Computed Edits to an Antibody Fv Against a Lactobacillaceae CRM Domain

The target is a CRM domain-containing protein from Lactobacillaceae.

Target sequence: MEILSGKQKRYLRSQGNQLPAIFSVGKNGLTKIWLGQVLDALRVHELIKISLQQSAVVDIDAAIKFIQKNSQIMIAQKIGHTLLLYLPSSNPDYQKISVEVNELAH

Starting antibody Fv, heavy and light chains, each numbered sequentially along the chain shown: VH: QVQLVETGGGLVQPGGSLRLSCEASEISIELQLMTWVRQAPGKGLEWVSLIRASGRTFLSDSLKGRFTVSRDNSKNTMNLEMNSLRAGDTAVYYCARADYNGLLYKEVWGQGTTVTVSS VL: AIQLTQSPSSLSASVGDRVTITCQATHDIRKRLNWYQQKPGKAPKLLIYDASNLATGVPSRFSGSGFGTTFTFTISSLQPEDIATYFCHQDLSSSWIFGPGTKVEIK

Every structure and every binding effect described here is computed; none has been measured.

1. The first round makes one edit, Tyr49Phe, in the light-chain framework. It is predicted to leave binding about where it was, so the parent sequence stays. Light-chain Tyr49 only grazes the target's Lys96, and Phe49 does the same. The edit removes a hydroxyl and keeps the aromatic ring, which probably matters little at a spot so lightly engaged. Elsewhere, heavy-chain Leu33 gains packing against target Glu100.

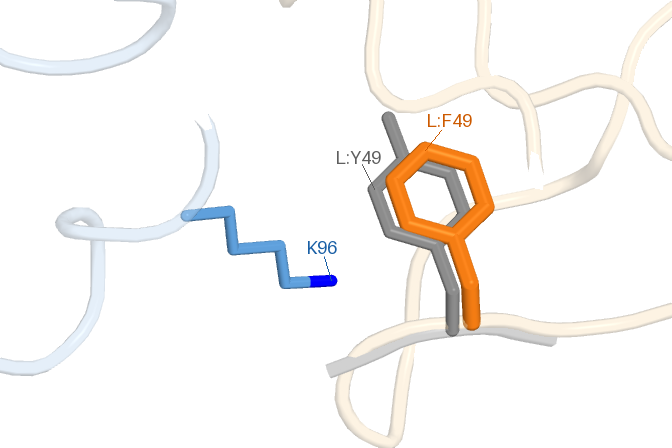
Light-chain Tyr49Phe beside target Lys96, with the old side chain in gray, the new one in orange and the target residue in blue. Dashes in these pictures mark polar contacts in a single prediction; the text goes by what most predictions agree on, which may be fewer bonds.

2. Next comes Arg52Lys in the second heavy-chain loop, CDR-H2. By the score, the edit is neither superior nor inferior to any clear degree, and the parent sequence is kept. Heavy-chain Arg52 forms salt bridges with target Glu100 and Glu103 and also packs against Glu100. Lys52 gives up the packing but holds both salt bridges. The likely reason for the even result is that the positive charge facing two acids is preserved.

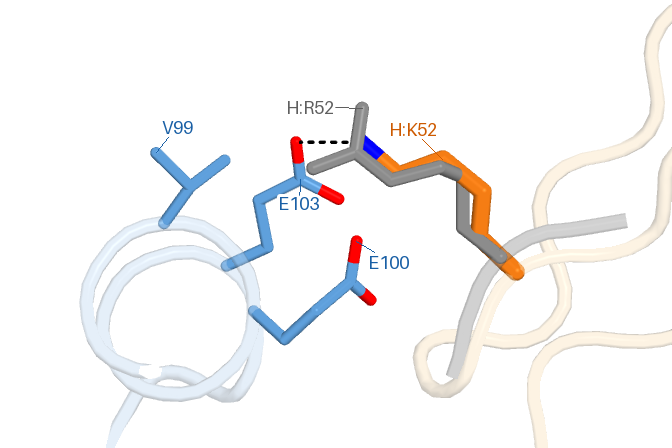
Heavy-chain Arg52Lys, shown with target Val99, Glu100 and Glu103.

3. This round tests Asp50Asn in the light chain's CDR-L2. The modelled interaction is essentially unchanged in strength, and the parent sequence again stands. Asp50 makes a salt bridge with target Lys96. Asn50 has no charge to offer, but it hydrogen-bonds to Lys96 and to the backbone of target Asp93. Meanwhile light-chain Asp91 picks up a salt bridge with Lys96, which may compensate for the lost acid.

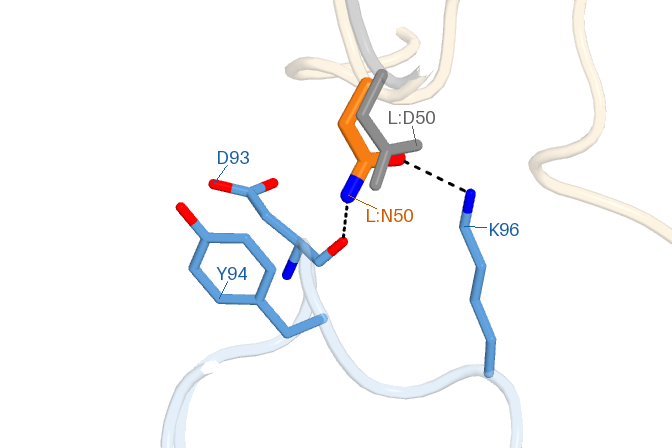
Light-chain Asp50Asn, shown with target Asp93, Tyr94 and Lys96.

4. The edit here is Gln32Phe in the first heavy-chain loop, CDR-H1. It is predicted to bind better, and Phe32 is carried forward into a new parent sequence. Gln32 hydrogen-bonds to target Ser14; Phe32 instead packs against target Gln15. Around it, the backbone of heavy-chain Leu31 gains a hydrogen bond to Gln15, and that of Gly102 gains one to target His45. Some packing is lost, including that of heavy-chain Leu103 on His45. An aromatic ring probably offers more contact surface here than the polar side chain did.

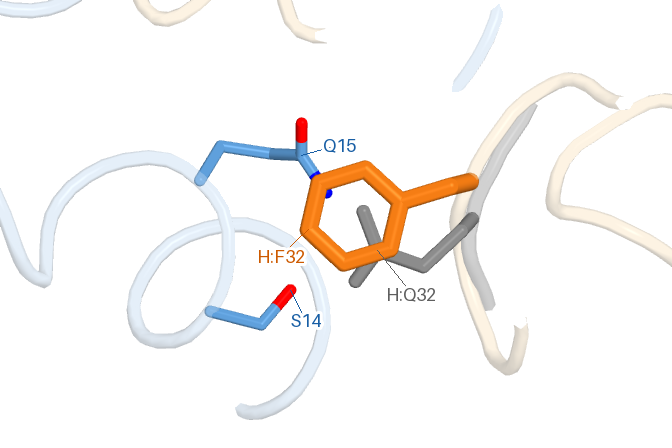
Heavy-chain Gln32Phe, shown with target Ser14 and Gln15.

5. Four heavy-chain edits arrive together: Phe32Glu, Phe58Tyr, Tyr100Pro and Lys106Arg. The set is less likely to bind, by the model, and the parent sequence is retained. Glu32 replaces the packing of Phe32 on target Gln15 with a hydrogen bond. In CDR-H3, Tyr100 packs against target Lys96 and Ile97, whereas Pro100 makes only glancing contacts. Tyr58 brushes Glu103, and residue 106 has no steady target contact before or after. The backbone hydrogen bonds from Leu31 and Gly102 also disappear. Losing two aromatic side chains from the contact surface may contribute, but the round cannot separate the edits.

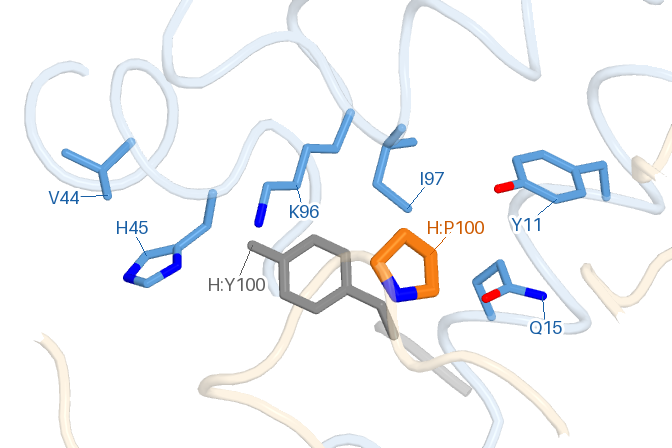
Heavy-chain Tyr100Pro, shown with target Tyr11, Gln15, Val44, His45, Lys96 and Ile97.

6. This round combines Ser54Thr in CDR-H2 with Tyr100Phe, Gly102Ala and Leu103Val in CDR-H3, all in the heavy chain. Together they are predicted to diminish binding by a large margin, so none is kept. Thr54 still packs on target Glu103, and on Leu104 too, but lacks the hydrogen bond that Ser54 makes to Glu103. Phe100 keeps its packing on Lys96 and loses Ile97. Ala102 packs on His45 in place of the backbone hydrogen bond made by Gly102. Val103 keeps Leu19 and Pro20 and adds His45. With so much contact preserved, the picture does not fully explain the size of the drop.

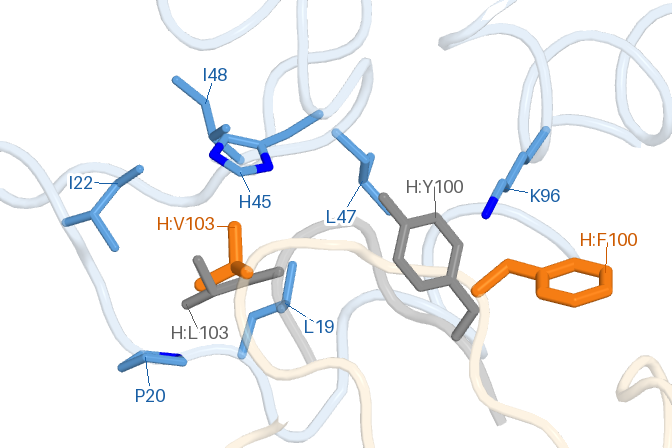
Heavy-chain Leu103Val and Tyr100Phe, shown with target Leu19, Pro20, Ile22, His45, Leu47, Ile48 and Lys96.

7. A single edit, Ser54His, returns to the same CDR-H2 position in the heavy chain. It is much inferior by the score, and the parent sequence remains. Ser54 both packs on and hydrogen-bonds to target Glu103. For His54 the model gives no placement reliable enough to read contacts from. A plausible inference is that the site favors a small side chain and that histidine is too bulky for it.

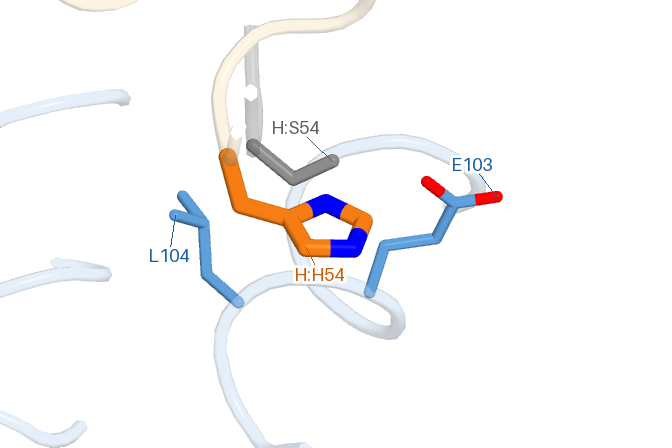
Heavy-chain Ser54His, shown with target Glu103 and Leu104.

8. Now heavy-chain Leu31Ile and Leu103Val are joined by light-chain Arg32Ser and Tyr49Ile. The model expects far weaker binding from this combination, and the parent sequence is unchanged. In that parent, Leu31 packs on target Arg10 and Tyr11 while its backbone hydrogen-bonds to Gln15, and Leu103 packs on Leu19 and Pro20. Light-chain Arg32 sits near the like-charged Lys96, which Tyr49 just reaches. The variant has no dependable modelled pose, so its contacts cannot be compared, nor the blame assigned among the edits.

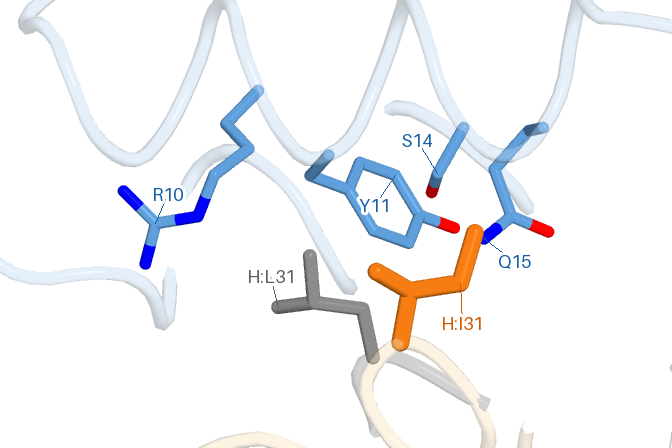
Heavy-chain Leu31Ile, with the variant laid onto the earlier design's pose, near target Arg10, Tyr11, Ser14 and Gln15.

9. Heavy-chain Arg52Lys, Ser54Asn and Gly102Gln are made alongside light-chain Tyr49Phe. The modelled interaction gets weaker, and the parent sequence stays in place. Lys52 preserves the salt bridges to target Glu100 and Glu103 but not the packing on Glu103. Asn54 has only slight contact with Glu103 and Leu104, without the hydrogen bond of Ser54. Gln102 loses the backbone hydrogen bond to His45, and the salt bridge from heavy-chain Arg56 to Glu103 goes as well. Since Arg52Lys and Tyr49Phe were each neutral alone in the starting design, suspicion falls on the other two edits, though combined effects remain possible.

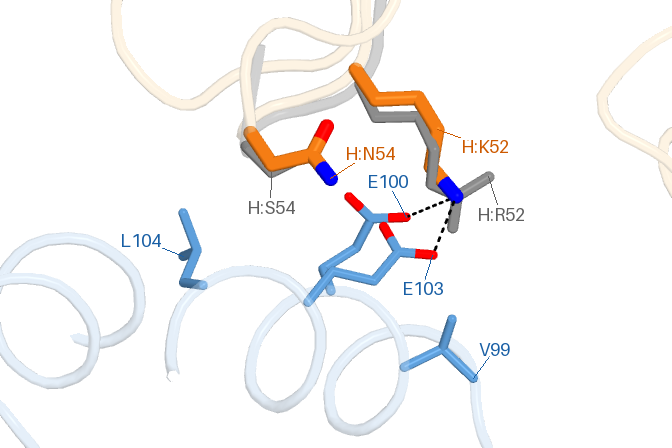
Heavy-chain Arg52Lys and Ser54Asn, shown with target Val99, Glu100, Glu103 and Leu104.

10. The heavy chain takes Leu31Pro, Phe32Arg, Tyr100Leu and Gly102Lys at once. This variant is much less likely to bind, by the model, and it is set aside. Pro31 keeps only a faint contact with target Tyr11, losing Arg10 and the backbone hydrogen bond to Gln15. Arg32 merely skims Ser14 and Gln15. Leu100 still packs on Lys96 and adds a backbone hydrogen bond to it, while Lys102 has no steady contact. The whole binder shifts on the target, and heavy-chain Arg52 loses its salt bridge with Glu100. Weaker nonpolar contact through CDR-H1 is one likely factor among several.

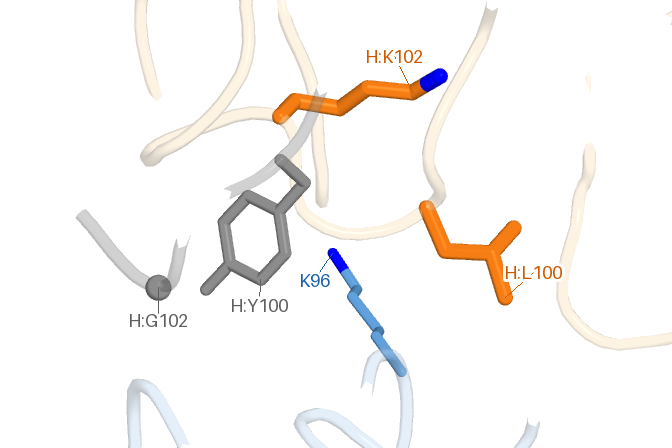
Heavy-chain Tyr100Leu and Gly102Lys, with the old binder laid onto the new pose, near target Lys96.

11. Heavy-chain Arg56Gln, Asn101Gln and Leu103Asn are paired with light-chain Arg32Tyr. Binding is predicted to be far worse, and the parent sequence holds. There, Arg56 forms a salt bridge with target Glu103, Asn101 packs on Leu19, and Leu103 packs on Leu19 and Pro20. The variant is not placed reliably, so its own contacts are unknown. Removing a positive charge that faces an acid, and a nonpolar side chain that faces nonpolar residues, could each hurt, but the round isolates neither.

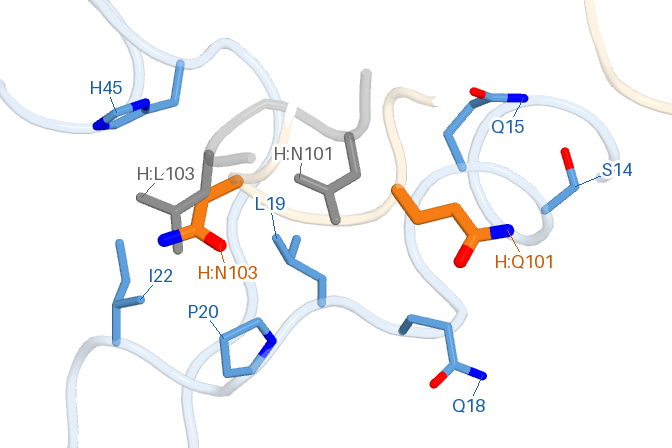
Heavy-chain Asn101Gln and Leu103Asn, with the variant laid onto the earlier design's pose, near target Ser14, Gln15, Gln18, Leu19, Pro20, Ile22 and His45.

12. Four heavy-chain edits are made together: Leu31Phe, Asp99Tyr, Tyr100Leu and Lys106Arg. The combination is predicted to boost binding, and all four edits pass into a new parent sequence. Phe31 keeps the contacts of Leu31 with target Arg10, Tyr11 and Gln15 and adds packing on Lys7 and Leu104. Asp99 had no steady contact; Tyr99 packs on Gln15 and Leu19, and its side chain hydrogen-bonds to the backbone of Gln15. Leu100 retains Lys96 but not Ile97, and Arg106 touches nothing steadily. The backbone hydrogen bond from Gly102 to His45 is lost. Added aromatic surface at 31 and 99 is the likeliest source of the gain, though this round does not divide the credit.

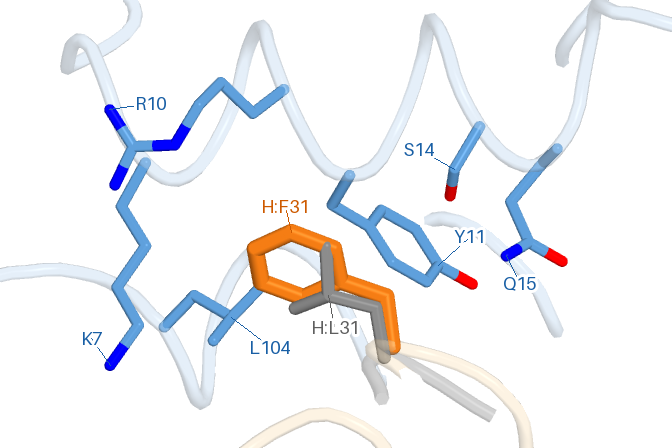
Heavy-chain Leu31Phe, shown with target Lys7, Arg10, Tyr11, Ser14, Gln15 and Leu104.

13. Light-chain Tyr49Lys is the only edit in this round. The score barely distinguishes it from the parent sequence, which is kept. Tyr49 just touches target Lys96, and Lys49 puts a second positive charge near it. Like charges repel, so a penalty might be expected, yet none is predicted. The position probably contributes too little for the swap to register.

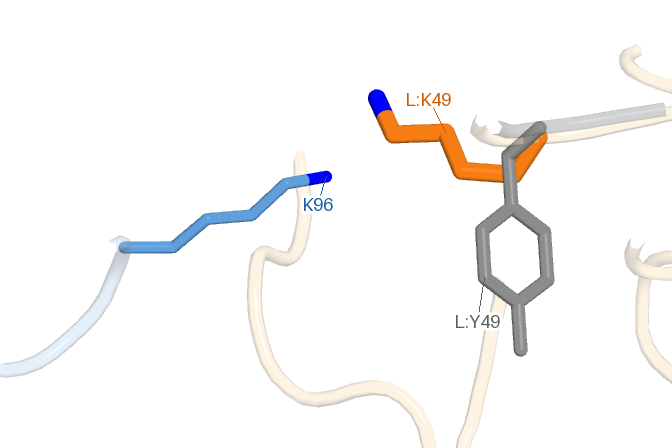
Light-chain Tyr49Lys, shown with target Lys96.

14. Heavy-chain Phe31Gly changes a single CDR-H1 residue. It is predicted to bind much worse, and Phe31 stays in the parent sequence. Gly31 keeps the backbone hydrogen bond to target Gln15, but all the side-chain packing on Lys7, Arg10, Tyr11 and Leu104 is gone. Heavy-chain Ala53 also stops packing on Glu100. Because the edit stands alone, it points to the bulky side chain at 31, and not the backbone bond by itself, as important to the modelled binding.

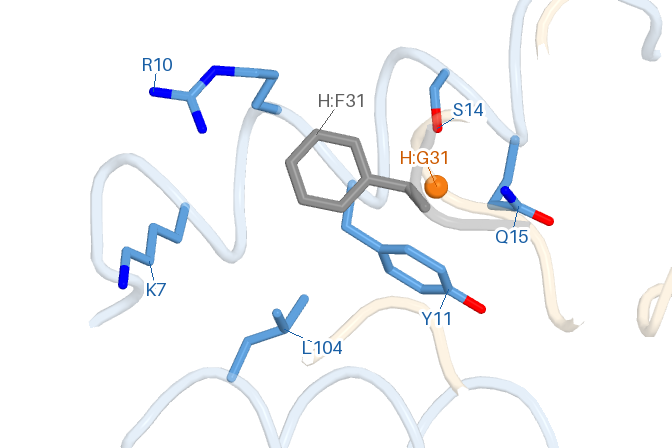
Heavy-chain Phe31Gly, shown with target Lys7, Arg10, Tyr11, Ser14, Gln15 and Leu104.

15. The edit is Asn101Asp in the heavy chain's CDR-H3. Predicted binding is about level, and the parent sequence is not replaced. Asn101 packs on target Leu19, and its side chain hydrogen-bonds to the backbone of His45 and Leu47; Asp101 has no steady contact. Heavy-chain Arg52 also loses packing on Glu100 and Glu103. Against that, Leu103 gains packing on Leu19, which may offset part of the loss. The contacts alone would have suggested a cost.

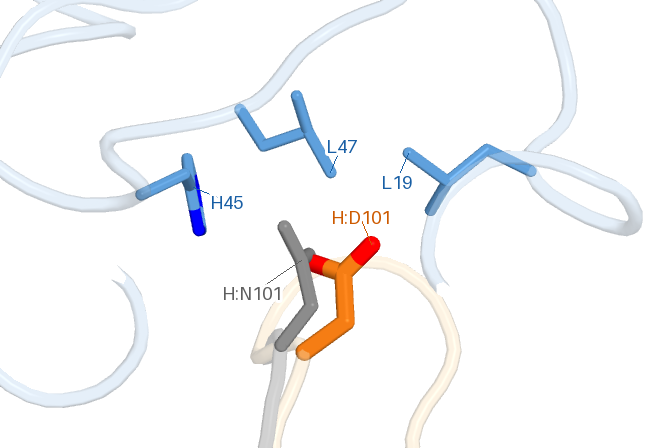
Heavy-chain Asn101Asp, shown with target Leu19, His45 and Leu47.

The best design overall is therefore the parent sequence set in round 12, predicted to bind far better than the starting antibody. It carries heavy-chain Gln32Phe, Leu31Phe, Asp99Tyr, Tyr100Leu and Lys106Arg, with the light chain unchanged.

Final antibody Fv, heavy and light chains: VH: QVQLVETGGGLVQPGGSLRLSCEASEISIEFFLMTWVRQAPGKGLEWVSLIRASGRTFLSDSLKGRFTVSRDNSKNTMNLEMNSLRAGDTAVYYCARAYLNGLLYREVWGQGTTVTVSS VL: AIQLTQSPSSLSASVGDRVTITCQATHDIRKRLNWYQQKPGKAPKLLIYDASNLATGVPSRFSGSGFGTTFTFTISSLQPEDIATYFCHQDLSSSWIFGPGTKVEIK

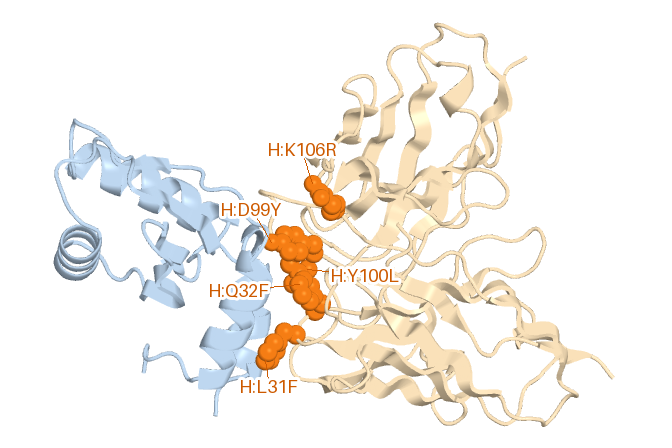
The whole final complex, with the target in pale blue, the binder in pale orange and the side chains that differ from the start as orange spheres.

What this target wants, as far as the predictions go, is a heavy chain that pairs nonpolar surface with well-placed positive charge. At heavy-chain 31 they favor a large aromatic side chain against target Lys7, Arg10, Tyr11 and Leu104; glycine there is costly on its own. At 32 they favor phenylalanine over glutamine beside Gln15, and the charged replacements appeared only in weaker combinations. Tyrosine at 99 looks useful, but it was tested only alongside other edits.

In CDR-H2, the acids Glu100 and Glu103 call for positive charge. Arginine or lysine serves at 52, and arginine at 56 is worth keeping, though its loss was never tested alone. Position 54 should stay a small serine: histidine is strongly disfavored, and threonine and asparagine came only in sets that did worse.

In CDR-H3, leucine at 100 can work against Lys96, since it appears in the best design, but it also appeared in a poor combination. Leucine at 103 meets a nonpolar patch that includes Ile22 and Ile48, and the sets that replaced it with valine or asparagine all fell sharply, without proving it the cause. Position 101 tolerates aspartate.

On the light chain, Arg30 and Asp50 pair with Asp93 and Lys96, yet Asp50 can become asparagine at little predicted cost, and position 49 accepts phenylalanine or lysine. The predictions favor leaving such tolerant sites alone, protecting the aromatic CDR-H1 contact, and avoiding bulk at 54.